Side-chain swaps in a minibinder against a PadR family regulator

The site on this PadR family transcriptional regulator from Photobacterium posed a mixed chemical problem. Aromatic and methionine side chains offered surface to bury, but they lay among lysines and arginines, whose charges are costly to cover without a polar partner. Every structure and binding outcome described here was computed, not measured.

Target sequence: MIIKSELQRTILLFLTEKDMTGYEMMKSLMSSRVWSSRHQQIYRELNALKAAGHVHFNLVAQEGKPDKKVYSLSDIGRCAVSMFSKQTDVKEIAYHSESTVMLKAGNPRYFLALKDKLTVDIEALELELPKIEDEIEYAIAYRQLSLMKAEYQYADAALVTIESINYQQQQQLSEVA

Starting binder: DDDDDFDLDGMSEDERFAYVAKKFAKKKGYDENIPELLKNGPKLLESGELSEDEINTLENAMDEFMEYLDENGLEFDF

Co-folded model of the target and the binder:
């Protein structure tokens, strides 16, 4: 059975490492750069995976508290992970974003704000990066850093483009006079 | 004891969350700080601002709260 949702595939991958409650899954996803989702969506996808037979839970007794639901992979779920872990179908990469719309709009203040945000985010990630011990999480964080630096360079180029257009318009008005 | 209806008319998103989380806390026997803990607890955990008792409470309450929301057809972005 093919797992189409990136969030569902991510949940299954975390369950290969250990069995988890819903809260532990939510916390793991919040602390990882693999995928992100709203809190309720994570719980909904756990329930969907259970309904489809890819995970199950056991009730674990707690002293003076309701039993915990601890999720684990089923045999079907382990098979699904094996299948998608061998996938080589590379999807087309989307390159449009809010910033390409703002360049079309000729909005220089957007790119100034973008550079300010990226300066903060790049500095923060550069401080965090050497502290990441897991090799896969490090590689994902490094990818994010690379993308942010490329976006910063793009913001500079976008500002140059907008200024060039404004200068041409100013020259046009002068020539009409 | 029966919370079959939620009268959410005229409430902001924050008011709706607080109202629903308060009903949840009362039904499950949680203390009055639970709505704030559910809303901001994961952020406060990341910053190290939660006590061990609050961490344990959050772990148990969040799973129950998510079931409560699902059972009642409620959705919040928190």

The 78-residue binder initially laid helix 2 against target K27, M30 and H39, and helix 3 across target Y23, M26 and Y43. Its terminal loop ran along target R38 to Q40. Each step modified the best design so far, called the parent sequence, and all swaps were in the binder.

1. N60→D and D70→E, both in helix 3, together gave a predicted gain and were carried forward. N60 had hydrogen-bonded to target Q62, whereas D60 formed a salt bridge with target K65. D70 had only grazed target N47, but the longer glutamate paired with target R44. Either new charge pair could have contributed.

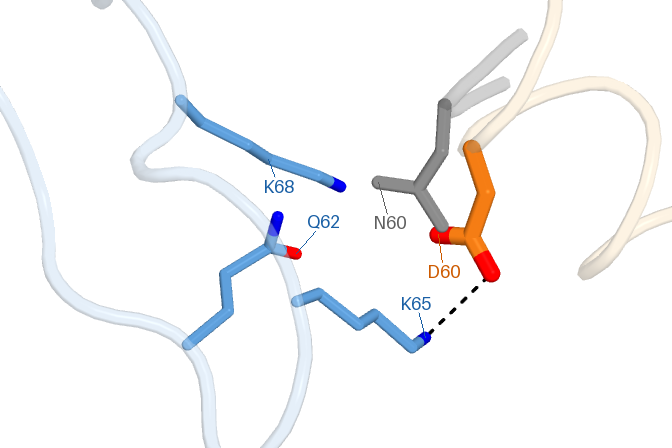
N60→D near target Q62, K65 and K68, with the old side chain gray, the new one orange and target residues blue. In every panel, a dashed line is a polar contact in that particular model; a bond that most other predictions lack is treated as absent in the text.

2. P42→W in helix 2 with D63→T in helix 3 was strongly disfavored by the calculation. The variant could not be placed reliably. P42 had rested on target M26 and M30, while D63 had hydrogen-bonded to target Y43 and the backbone of target Y23. Tryptophan's bulk or the missing carboxylate may have been responsible.

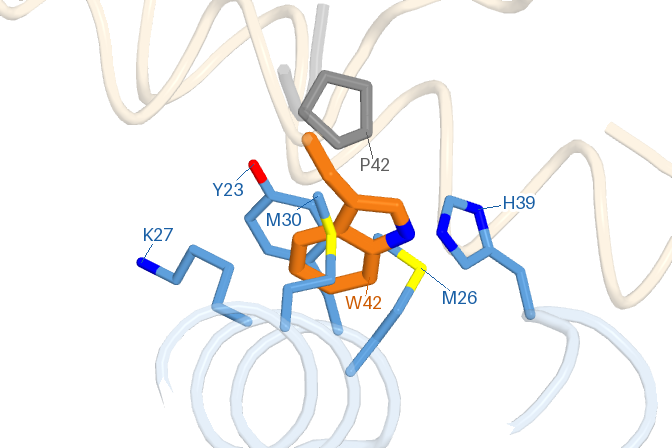
P42→W laid onto the parent's pose, with target Y23, M26, M30 and H39.

3. L45→Y in helix 2 and D63→H in helix 3 came out far behind in the prediction. Y45 kept the leucine's packing on target K27 and added a hydrogen bond to it. H63 bonded to target K69, abandoning the aspartate's bonds to target Y23 and Y43. That exchange was the likelier cost, although the swaps were not separated.

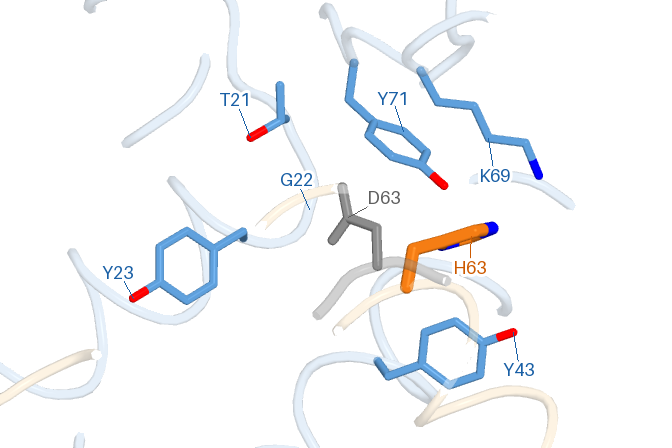
D63→H beside target Y23, Y43 and K69.

4. K43→M in helix 2 and E70→Q in helix 3 left the prediction essentially level, so the parent sequence stayed. Lysine and methionine alike only brushed target M30. Q70 replaced the salt bridge to target R44 with a hydrogen bond to target N47, suggesting that this charge pair was dispensable.

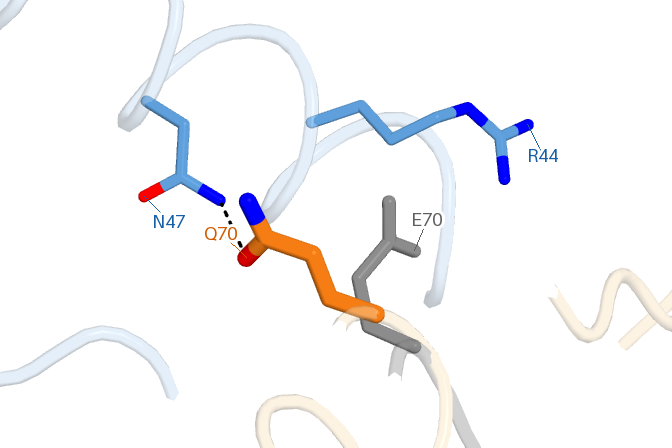
E70→Q with target R44 and N47.

5. For L45→V in helix 2 with M62→S in helix 3, the predicted effect was strongly negative. The shorter valine hardly reached target K27, against which leucine had packed. S62 still touched target Y23 and hydrogen-bonded to target Y43, but lost the methionine's contact with target M26. Two smaller side chains probably left the interface underfilled.

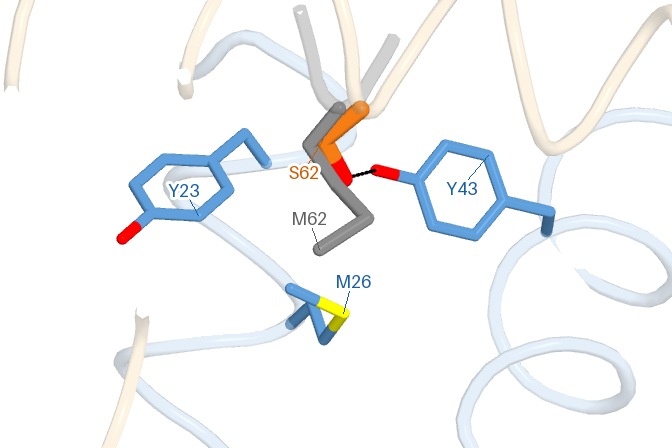
M62→S among target Y23, M26 and Y43.

6. E75→Q, in the terminal loop, made no appreciable computed difference and was not kept. Salt bridges to target R38 and R44 gave way to simple packing on R44. Binder F78 meanwhile formed backbone-to-backbone hydrogen bonds with target H39 and Q40, which may have compensated.

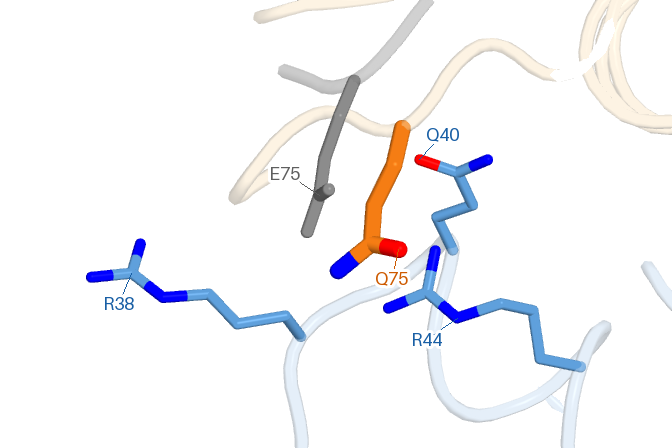
E75→Q near target R38, Q40 and R44.

7. E46→D in helix 2 and E67→L in helix 3 brought a large predicted loss. No dependable binding pose emerged. E46 had lain against target M30, which aspartate would reach less easily, and leucine could not reproduce the salt bridge from E67 to target K69. Either swap might have been the cause.

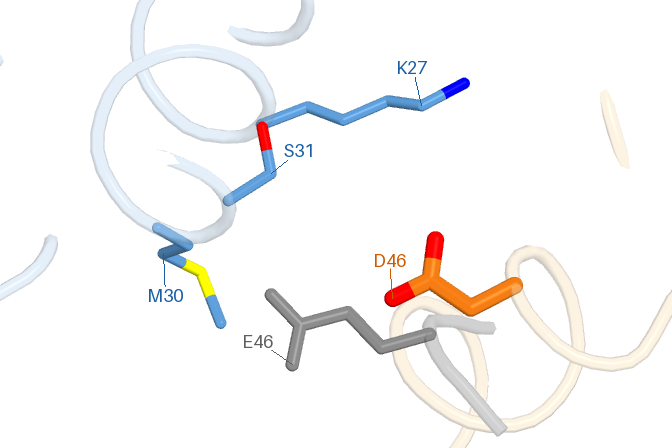
E46→D with target K27, M30 and S31.

8. D60→W in helix 3 with F78→H at the end of the loop was computed to be highly unfavorable. The binder's placement was again uncertain. Tryptophan put a large neutral ring where D60 had paired with target K65. F78 had bonded to target H39 through backbone, so its contacts said little about the effect of histidine.

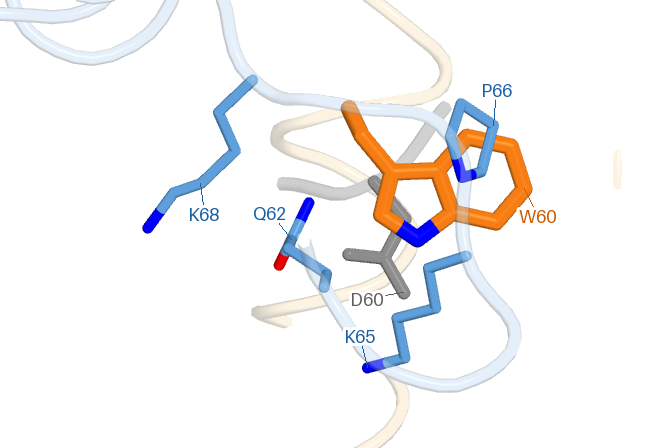
D60→W near target Q62, K65, P66 and K68.

9. E64→R in helix 3 was about neutral in the prediction and was not adopted. Arginine packed on target P66, which glutamate had only skimmed, while binder D60 lost its salt bridge to target K65. Tolerance of a charge reversal suggested a peripheral position.

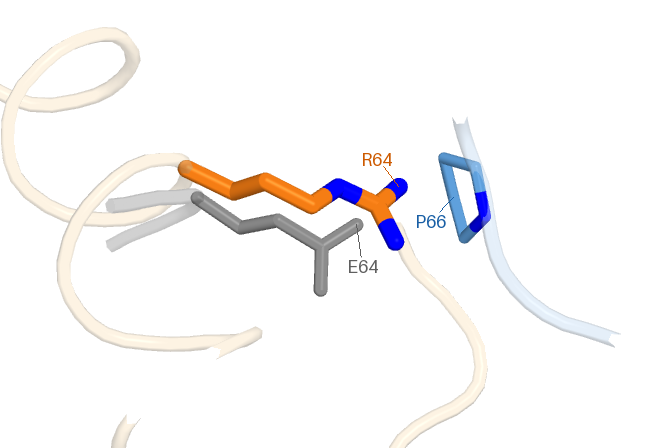
E64→R beside target P66.

10. The single swap D63→K in helix 3 fell far behind in the prediction. The pose shifted: K63 lay on target M26 and M30 and bonded to the backbone of target R38 and Q40, while binder L58 left target Y23. Lysine is a hydrogen-bond donor and could not accept the aspartate's bonds from target Y23 and Y43. Together with the threonine and histidine variants, this pointed to D63 as an anchor.

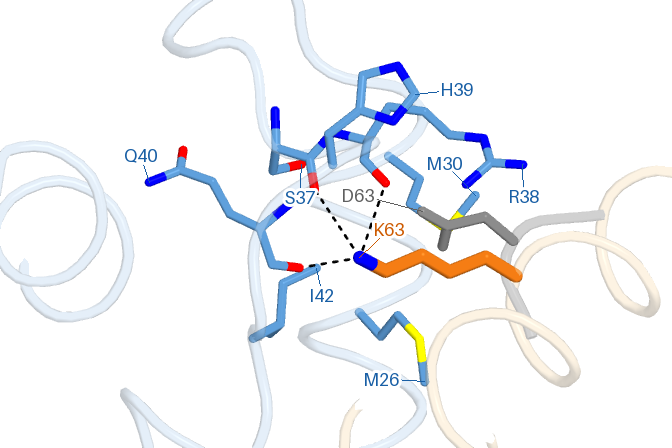
D63→K with the old binder laid onto the new pose, near target M26, M30, R38 and Q40.

11. The calculation heavily disfavored P42→I in helix 2 combined with E75→D in the loop. Isoleucine added target Y23 and H39 to the proline's contacts with M26 and M30, and D75 kept the salt bridges to target R38 and R44. These contacts did not explain the result, though losing proline may have altered the local backbone.

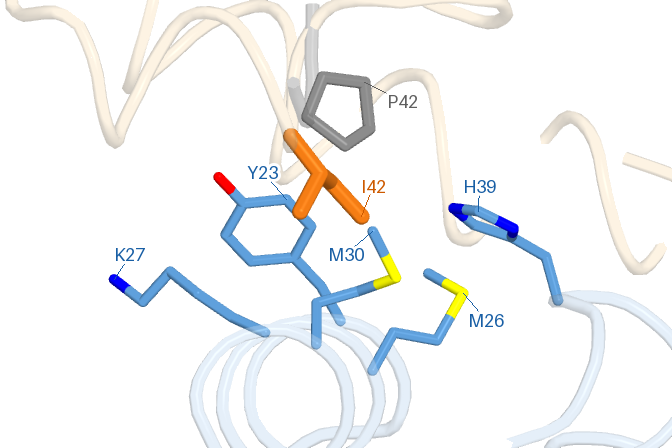
P42→I among target Y23, M26, M30 and H39.

12. A large predicted loss followed K43→F in helix 2 and E59→W in helix 3. The complex had no trustworthy pose. K43 had scarcely met the target, whereas E59 had packed on target Y23 and paired with target K68, despite lying near the like charge of target E24. Either new ring may have been hard to accommodate.

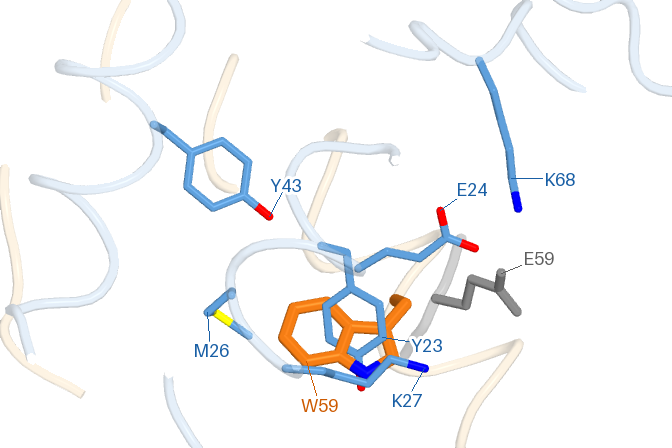
E59→W laid onto the parent's pose, with target Y23, E24 and K68.

13. E36→D and E46→I, both in helix 2, came out ahead in the prediction and entered the parent sequence. Position 36 had no stable target contact before or after. I46 packed on target M30 as glutamate had, plausibly offering the methionine a better, nonpolar partner, though this swap was not isolated. Binder M62 and D63 gained packing on target Y43, while E70 lost its salt bridge.

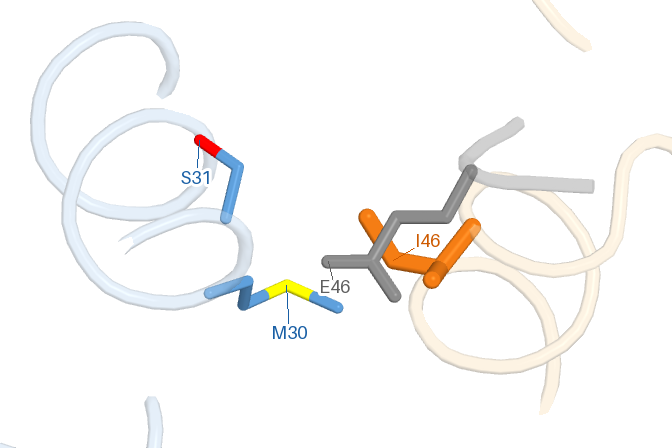
E46→I beside target M30 and S31.

14. The predicted effect of E59→Y with E64→L, both in helix 3, was sharply negative. Y59 packed on target Y23 and E24, removing the like-charge contact, and L64 touched target P66 as glutamate had. However, binder P42 lost target M26 and H39, and I46 lost target M30. The swaps may have displaced helix 2 from its nonpolar patch.

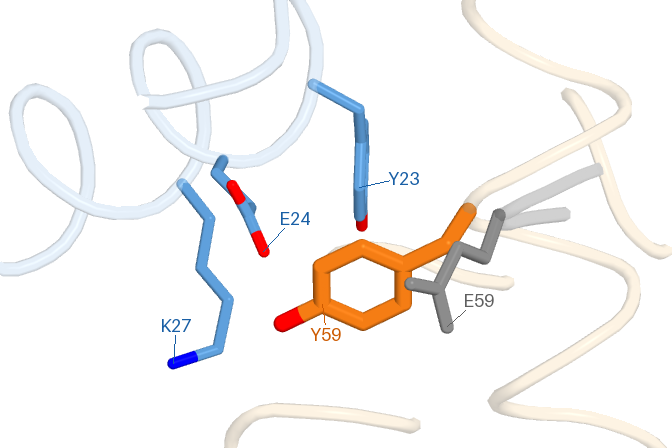
E59→Y with target Y23, E24 and K27.

15. L58→I in helix 3 and L74→A in the loop were computed to be unfavorable. I58 still packed on target Y23, and A74 retained the backbone hydrogen bond to target Q40. Nearby packing thinned, with binder M62 leaving target Y43 and D63 no longer packing on target Y23. The leucines may have helped to position their neighbors.

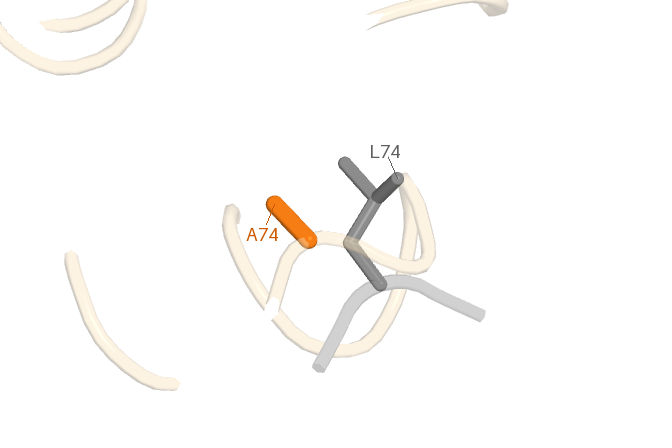
L74→A, with no target residue close enough to be drawn.

16. L45→H in helix 2 was favored by the calculation and was retained. Leucine had packed on target K27, whereas histidine touched both K27 and target Y23 and hydrogen-bonded to the latter. Binder P42 gained contact with Y23 and I46 with K27, although some packing elsewhere was lost. A compact polar ring apparently suited this spot between a tyrosine and a lysine.

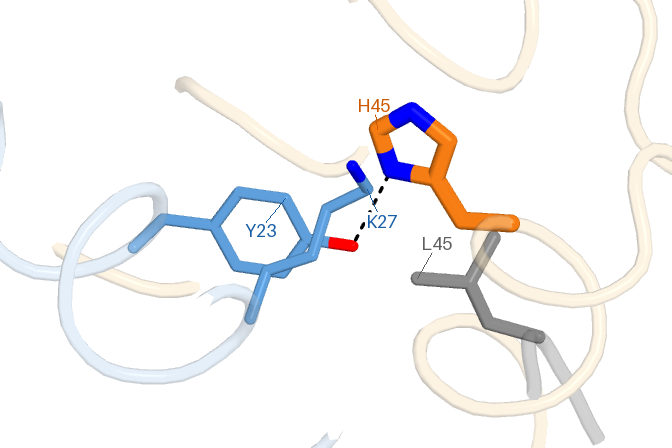
L45→H beside target Y23 and K27.

The best design carried E36→D, L45→H, E46→I, N60→D and D70→E. It came out far ahead of the starting binder in the prediction, with a confidently modelled interface in which E70 again paired with target R44.

Final binder: DDDDDFDLDGMSEDERFAYVAKKFAKKKGYDENIPDLLKNGPKLHISGELSEDEINTLEDAMDEFMEYLEENGLEFDF

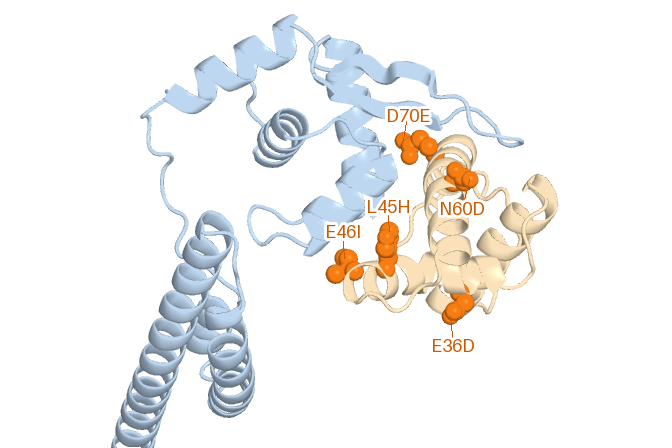
The final complex, with the target pale blue, the binder pale orange and side chains that differ from the start as orange spheres.

The predictions favored a short hydrogen-bond acceptor, D63, facing target Y43 and the backbone of target Y23. Around it they favored nonpolar packing from binder P42, I46, L58, M62 and M66 over target Y23, M26, M30 and Y43, with H45 adding a hydrogen bond to Y23. Acidic D60 and E67 met target K65 and K69, while the binder's terminal loop held target R38 to Q40 largely through backbone bonds. The charges at binder positions 64, 70 and 75 appeared less important.

The clearest change to avoid was lysine at binder position 63, and every other replacement there also accompanied a large predicted loss. With less certainty, because the swaps came in pairs, the predictions argued against replacing P42, E67 or the leucines at 58 and 74, shrinking positions 45, 46 and 62, or placing large aromatic rings at 59 and 60.